Designing a minibinder for an Echinacea sulfotransferase family protein

Target sequence: MMSEEPSRVILWTIPRGSSTAFSLSISRIPDVEMWMEPYGFAHIAELNAKVEEGVALPKEYDGNEKLYEKVAGHVSTAMGRRFFPETLSYSKIKKTLEGITAKHVFVKDMAYGMFGKDAIQYIPSGFRHSFLIRNPDLVFPGLHKMYYNHFKAINRLLPEEKDEASFDVRNHNELGSHANYFKTMRDLWSYIRKGIDPKAVILDSTDLLADPRRVLSRWCEAVGLPFDESMLSWNPDVKEMGSWNWGSDWAGQASFDIFHASVLRSTCFTPPKAPQTRNQLTDDVIELAEAAMPFYEEMYRHRIHVDEKHGPNEG

Starting binder: SLEELAERFYALPAKRYDAFEEASEAALERGGGSEAERRELLRQLQAVIFIHMYDEFFELLDLFRER

Predicted complex (target, then binder):
């Protein structure tokens, strides 16, 4: 049941890629040290340093401790929870991940954490790499709805945005870079498979939700983690999730009660949602999805396939 | 209800958004460099923060809707 050899695995993902359910599933594997988006938060710290302090944040933590303390304060305010300064440094993250002595290590991270040539130098050695992708036709309708409700809640809807149907993501500068998530993911995958991990694997979110047993089993085999049926369902435990490596006081955040109530209802993967037809989508969603689609389709062609007739029914 | 939880979650960023925006605008007024470049960086930062916060919550909410 358990792999005899230690495994070190990164799952690169994009927003709305179903990575939270994946993380809950992987946490069922014994002796897995869980790491949540360390490079994603390091990227946020770099942006914060430029905005709040007017400087480029050096990727090396040593010698820059006071600057990192200031930047961690800014990130903590922005995220609503207290971040530990050293966990926001690319150099310290790389060193820490490479030095973990746990039997298995699982890192879930956002591909935008590796935006730019300087960041990719900090990919940790000794890790297997995997990518969770999702069809832009499923991603962008959800983003449209999410941002409508967000701008409604903060009273920032434009006068012409009287309901969800009239909301246009393209009218909001904050949202104009979302197609870059797919390009950044494709660029990272292309870089990694060329040398760092030629065996890097790609999972499609719809495939995962439609047949989690087969997709997870193949993923575990590819990355050297033990697959077990216990990964297909879980008894949610917010206290356990709070023990994962978030780089912050995750359990102390103001939204904790909301997450607690939400997590208690999660027990398994749910079936994938059917995509809306294009005539059901708003023009902004169509435009964003079309811009992202070539990057998704390139990766999709190399995904782990689950429609083959292999293996016995073990159920 | 899940609708009530979602409404509460949408409201959480509003207070942080205002506070963050105020702090960032103050830093822009103090800092050197092009104002246009610094405003673009602020927009990039806001986008990443908000999508990160919402993505974590919405993945959980979608998973929690039974059947």
């Amino acid at each position: 049941m358990m792999s005899e050899e230690p495994s070190r695995v990164i799952l690169w993902t994009i927003p709305r890629g179903s990575s939270t359910a994946f993380s809950l599933s992987i946490s069922r594997i014994p002796d897995v040290e869980m790491w949540m988006e360390p490079y994603g938060f390091a990227h946020i710290a770099e942006l914060n340093a430029k905005v709040e302090e007017g400087v480029a944040l050096p990727k090396e933590y040593d010698g820059n401790e006071k600057l990192y303390e200031k930047v961690a304060g800014h990130v903590s305010t922005a995220m609503g929870r207290r971040f530990f300064p050293e966990t926001l440094s690319y150099s310290k993250i790389k060193k820490t991940l490479e030095g973990i002595t746990a039997k298995h290590v699982f890192v879930k991270d956002m591909a935008y954490g590796m935006f730019g040539k300087d960041a990719i130098q900090y990919i940790p050695s000794g890790f297997r790499h995997s990518f969770l992708i999702r069809n832009p036709d499923l991603v962008f309708p959800g983003l449209h709805k999410m941002y409508y409700n967000h701008f409604k809640a903060i009273n920032r809807l434009l006068p012409e945005e009287k309901d969800e149907a009239s909301f246009d993501v393209r009218n909001h500068n904050e949202l104009g870079s979302h197609a870059n998530y797919f390009k950044t993911m494709r660029d990272l995958w292309s870089y990694i498979r060329k040398g760092i991990d030629p065996k890097a694997v790609i999972l499609d979110s719809t495939d995962l939700l439609a047949d989690p047993r087969r997709v997870l089993s193949r993923w575990c085999e590819a990355v050297g983690l033990p697959f077990d049926e216990s990964m297909l369902s879980w008894n949610p435990d917010v206290k356990e999730m709070g023990s994962w490596n978030w780089g912050s006081d995750w359990a102390g955040q103001a939204s904790f009660d909301i997450f607690h109530a939400s997590v208690l209802r999660s027990t398994c993967f749910t079936p994938p949602k059917a995509p809306q037809t294009r005539n059901q989508l708003t023009d902004d969603v169509i435009e964003l999805a079309e811009a992202a689609m070539p990057f998704y389709e390139e990766m999709y062609r190399h995904r782990i396939h689950v429609d083959e007739k292999h293996g016995p029914n073990e159920g | 209800s899940l609708e009530e939880l979602a409404e509460r979650f949408y409201a959480l960023p509003a207070k942080r958004y205002d506070a963050f925006e105020e702090a960032s605008e103050a830093a822009l007024e103090r800092g050197g460099g092009s104002e246009a470049e610094r405003r673009e960086l602020l927009r990039q930062l806001q986008a990443v923060i908000f999508i990160h916060m919402y993505d974590e919550f919405f993945e959980l909410l979608d998973l929690f809707r039974e059947r």

Every structure and binding outcome here is a prediction from a computed model of the interface, and none is measured.

True or false: I49Y+R67Q is predicted to outperform the starting design. Ile49, in the binder's second helix, rests against target Ile44 and Met79, while Arg67, at the tip of the chain, has no steady partner.

Result: False, the two tie. Tyr49 keeps both neighbours, reaches target Ala78 and hydrogen bonds to Asn48, and Gln67 only grazes the target. Binder Ser24 loses its hydrogen bond to target Glu52, which may offset the gain. The starting design stays.

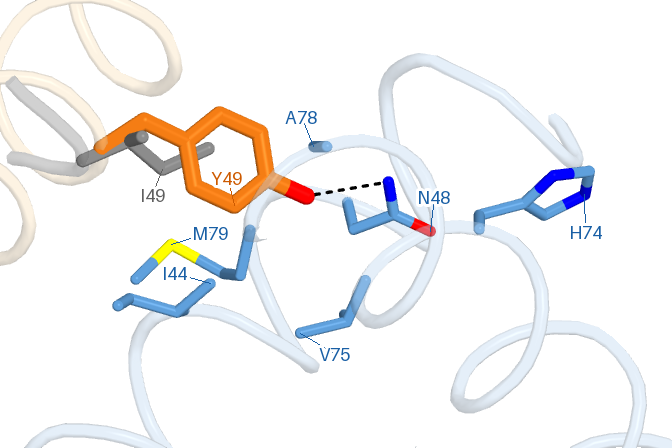
I49Y near target Ile44, Asn48, Ala78 and Met79, with the old side chain gray, the new one orange and target residues blue. Only one of the repeated predictions is pictured each time, with dashes for its possible hydrogen bonds; the text follows the consensus of the predictions, so the two can differ.

Does E56R+F64A push predicted affinity up or down? In the second helix, Glu56 forms a salt bridge with target Arg81 and touches Phe259, and Phe64 lies against target Ser262, Arg265 and Ser266.

Result: Down, and the model cannot place the binder reliably, so the new contacts are unknown. Arg56 might repel target Arg81, and alanine gives up the ring's broad surface. Either could be responsible.

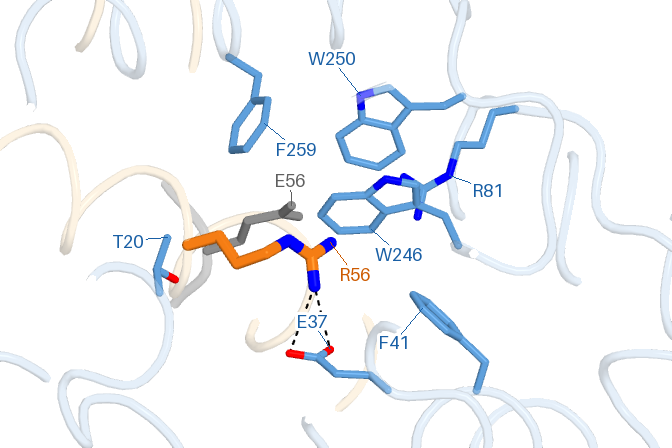
E56R among target Arg81, Trp246, Trp250 and Phe259.

What verdict would you give R16H+L63M? Binder Arg16, in the first helix, touches target Met79 and Gly80 and hydrogen bonds to the Met79 backbone. Leu63, late in the second helix, meets target Ala21.

Result: Neutral; predicted binding is flat. His16 retains only Gly80, and Met63 brushes target Ser266, Cys268 and Thr270. Fresh contacts from binder His52 and Phe58 may make up for the losses. Neither mutation is kept.

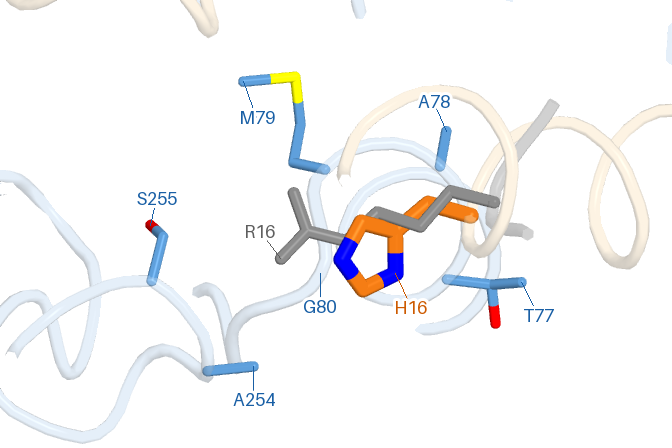
R16H beside target Ala78, Met79 and Gly80.

True or false: I49Y alone, replacing the isoleucine that touches target Ile44 and Met79, is expected to beat the starting design.

Result: False, they tie. Tyr49 again adds target Ala78 and a hydrogen bond to Asn48, but the binder's Phe20, Ser24 and Glu56 lose contacts. The ring seems to fit without a net benefit, and an extra hydrogen bond does not guarantee a better design.

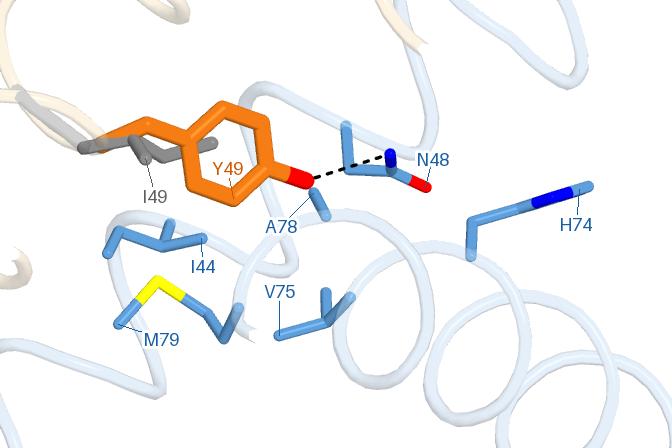
I49Y with target Ile44, Asn48, Ala78 and Met79.

Which way does F20Y+I51V move predicted affinity? Phe20, in the first helix, leans on target Ala78. Ile51, in the second, nestles among target Pro15, Leu143, Met146, Tyr147 and His178.

Result: Down, with no dependable model of the complex. The shorter valine may underfill a largely hydrophobic pocket, or the tyrosine hydroxyl may be hard to accommodate. This design cannot separate the two.

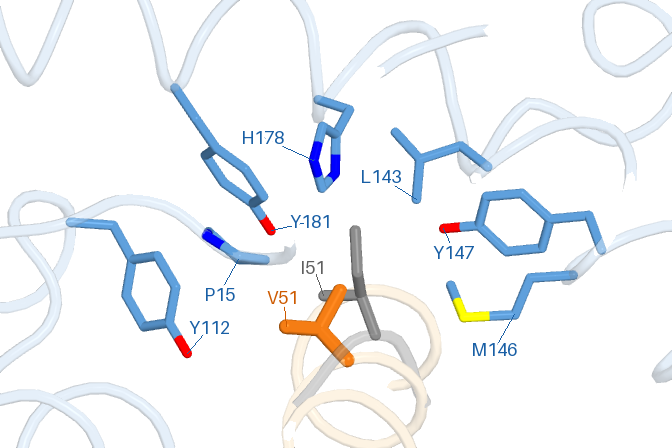
I51V surrounded by target Pro15, Leu143, Met146, Tyr147 and His178.

How would you judge R8F+A27K? Both sit in the first helix, where Arg8 touches target Ile258 and Ala27 touches target Glu52.

Result: Unfavourable; predicted binding goes down, and the binder's placement is uncertain. A ring beside isoleucine and a lysine beside glutamate both sound sensible, and there are no trustworthy contacts to explain the drop.

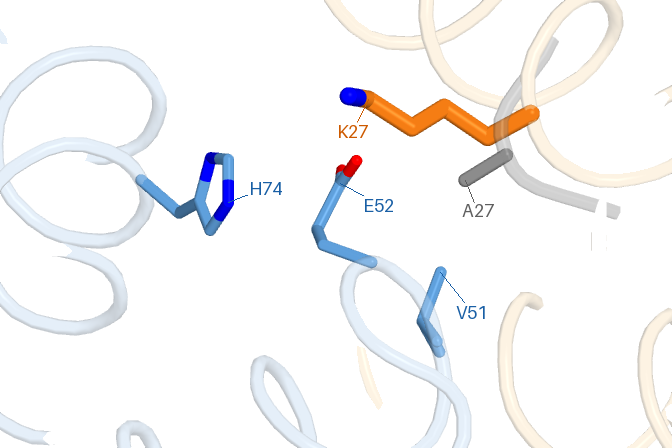
A27K near target Val51, Glu52 and His74.

True or false: A11R+L41F is predicted to outperform the starting design, still the best design so far. Ala11, in the first helix, has no lasting target contact, and Leu41, early in the second, lies along target Lys50.

Result: False, it is a tie. Arg11 finds no partner either, and Phe41 meets the same lysine. The larger side chains apparently have little more to grip, and neither is kept.

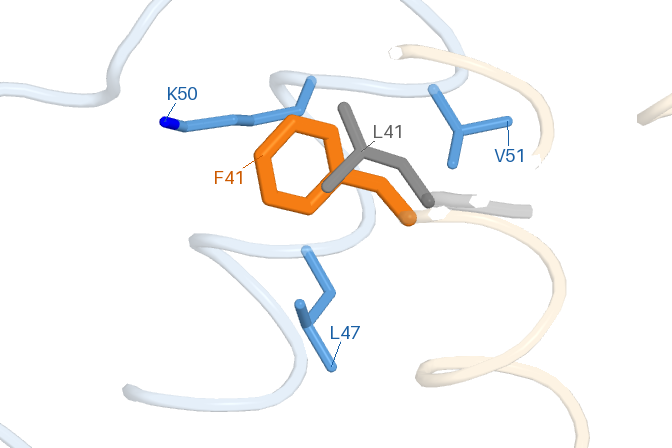
L41F next to target Leu47, Lys50 and Val51.

Would you expect F20L+A23R to raise or lower affinity? The two positions are a turn apart in the first helix, with Phe20 against target Ala78 and Ala23 just skimming target Glu52.

Result: Predicted affinity rises, making this the best design so far, and both mutations carry forward. Leu20 now touches target Glu52, while Arg23 forms a salt bridge with that glutamate and reaches Thr77. The charge pair is a plausible cause, perhaps with the smaller leucine making room, but neither mutation is tested alone.

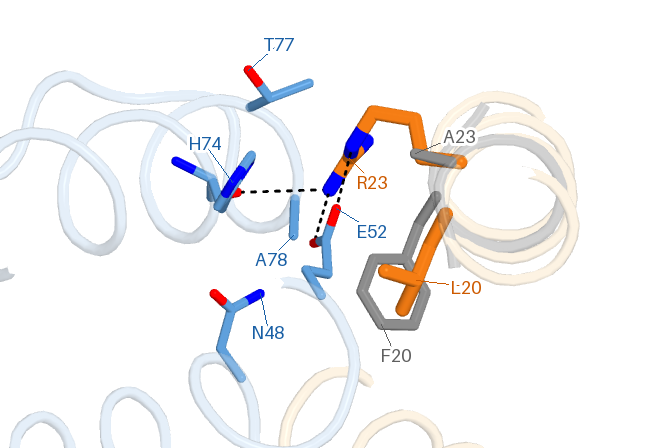
F20L and A23R facing target Glu52, Thr77 and Ala78.

What is your verdict on adding Q44E+Q46L? In the second helix, Gln44 makes only glancing contact with target Leu47, and Gln46 has no steady partner.

Result: Favourable; predicted binding goes up, and both mutations join the best design so far. Glu44 settles against target Leu47, and Leu46 grazes Glu174. Elsewhere, binder Tyr10, Tyr17 and Leu28 pick up target Met146, His150 and Val51, respectively. The direct changes explain little, so the gain may come from how the helices sit.

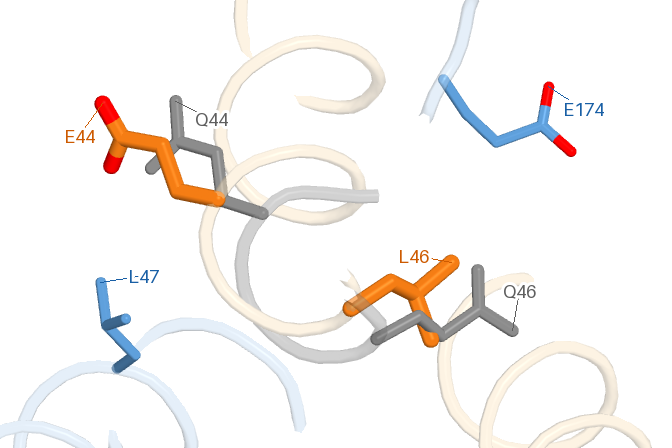
Q44E and Q46L with target Leu47 and Glu174.

True or false: R16D+V48I is predicted to outperform the best design so far. Binder Arg16 now lies over target Ala78, Met79 and Gly80 and hydrogen bonds to the Ala78 backbone. Val48, midway along the second helix, touches target Ile44, Leu47 and Tyr112.

Result: False, it underperforms by a wide margin. Asp16 touches only target Thr77, and Ile48 loses Tyr112. Aspartate cannot donate arginine's hydrogen bond, and isoleucine may crowd a snug site, so both are suspects.

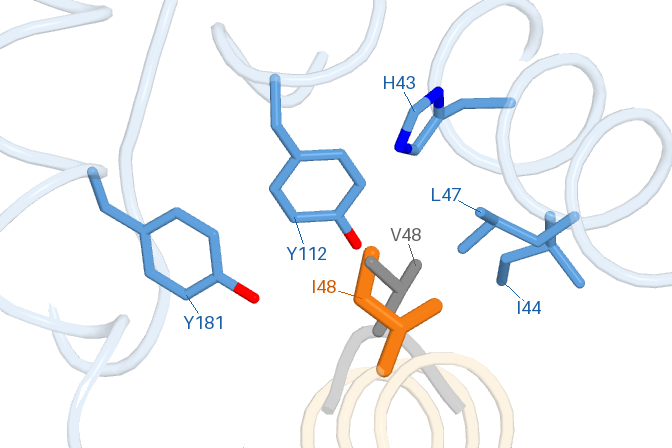
V48I among target Ile44, Leu47 and Tyr112.

Does V48F+D55M send predicted affinity up or down? Val48 sits against target Ile44, Leu47 and Tyr112. Asp55, two turns along, touches target Pro15 and holds target Arg16 through a salt bridge and a hydrogen bond to its backbone.

Result: Down. Phe48 reaches target His43 and Tyr181 but leaves Ile44, and Met55 keeps only Pro15. Losing the polar grip on the target's arginine is a likely cost, though the bulky ring may contribute.

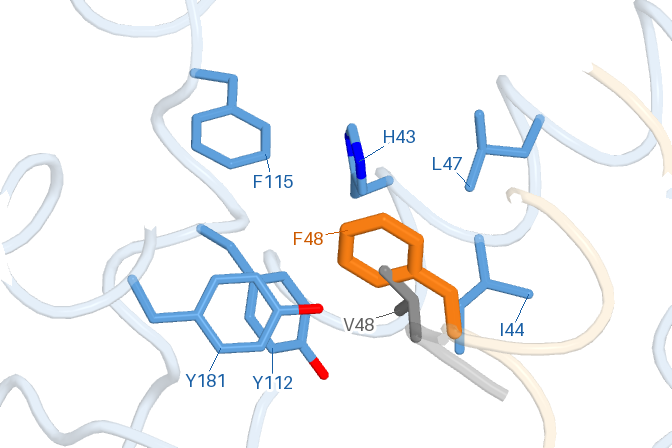
V48F amid target His43, Ile44, Leu47, Tyr112 and Tyr181.

How would you rate H52M? His52, in the second helix, hydrogen bonds to target Glu37 and Tyr112, and is enclosed by them together with Gly40, Phe41, Ile44 and Met79.

Result: Strongly unfavourable; predicted binding falls a long way. Met52 keeps most of those neighbours but forms neither hydrogen bond, and binder Asp55 now lies close to the like-charged target Glu37. Filling this pocket seems insufficient, because its polar groups also need a partner.

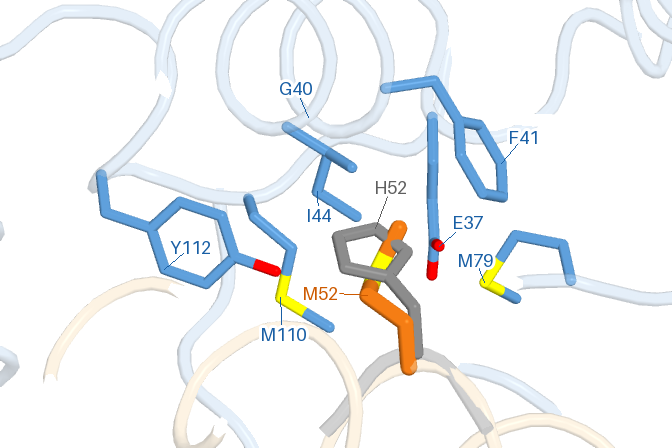
H52M with target Glu37, Phe41, Ile44, Met79 and Tyr112.

True or false: K15R+R16K is expected to bind better than the best design so far. In the first helix, Lys15 lightly touches target Ile154, and Arg16 covers target Ala78 through Gly80, with a hydrogen bond to the Ala78 backbone.

Result: False, it is predicted to be far worse. Arg15 has no stable contact, and Lys16 only skims its neighbours, without the hydrogen bond. Keeping the charge does not keep the interaction. Still, histidine at 16 ties in an earlier design, so arginine may not be essential, and K15R could share the blame.

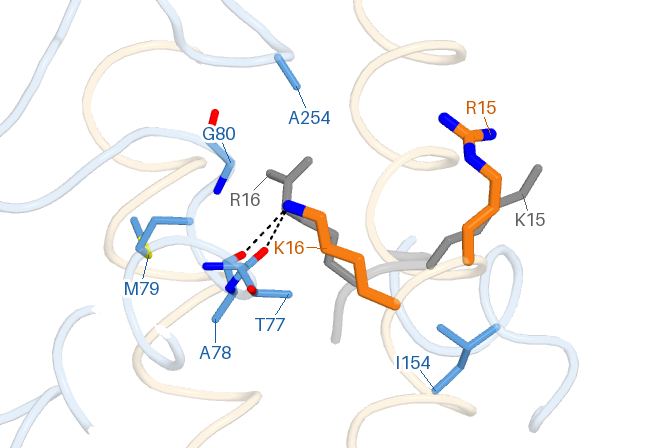
K15R and R16K near target Ala78, Met79, Gly80 and Ile154.

In which direction does E56F push predicted affinity? In the best design so far, Glu56 of the second helix touches target Trp246 and hydrogen bonds to Trp250.

Result: Up, and the mutation is kept. Phe56 nestles among target Thr20, Met36, Met241, Trp244 and Trp246, and its backbone hydrogen bonds to Thr20. Neighbouring binder Phe57 takes up Trp250. A pocket lined with methionine and tryptophan probably suits an aromatic ring better than a charge, which also fits the earlier decline with E56R+F64A.

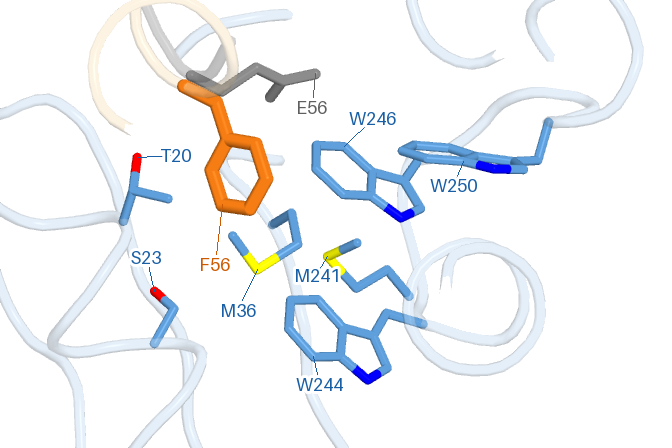
E56F among target Thr20, Met36, Met241, Trp244 and Trp246.

The best design overall carries F20L+A23R+Q44E+Q46L+E56F. It is predicted to bind far better than the starting design, and its interface is modelled with confidence.

Final binder: SLEELAERFYALPAKRYDALEERSEAALERGGGSEAERRELLRELLAVIFIHMYDFFFELLDLFRER

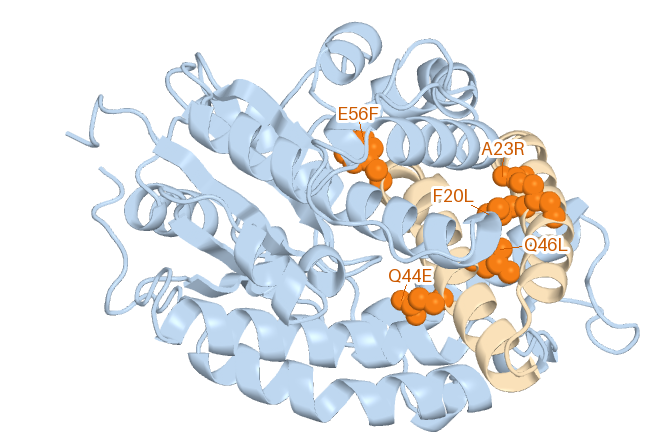
The whole final complex, with the target pale blue, the binder pale orange and side chains that differ from the start as orange spheres.

Against this target, the predictions favor a second helix that matches each pocket's chemistry. The clearest evidence, from single mutations, supports histidine at binder position 52, bonded to target Glu37 and Tyr112, and phenylalanine at 56, in the methionine and tryptophan pocket. Paired mutations more tentatively support keeping binder Val48 and Ile51 in their hydrophobic sites, Asp55 against target Arg16, and Phe64 near target Arg265.

In the first helix, the predictions favor retaining Arg16 beside target Ala78 and Gly80, and combining Leu20 with Arg23 at target Glu52. Glu44 and Leu46 in the second helix also help as a pair. They advise against removing the hydrogen bonding at 52 or placing a charge at 56 and, less certainly, against aspartate or lysine at 16, more bulk at 48 or less at 51. Larger side chains at 11, 41 and 49 show no predicted advantage.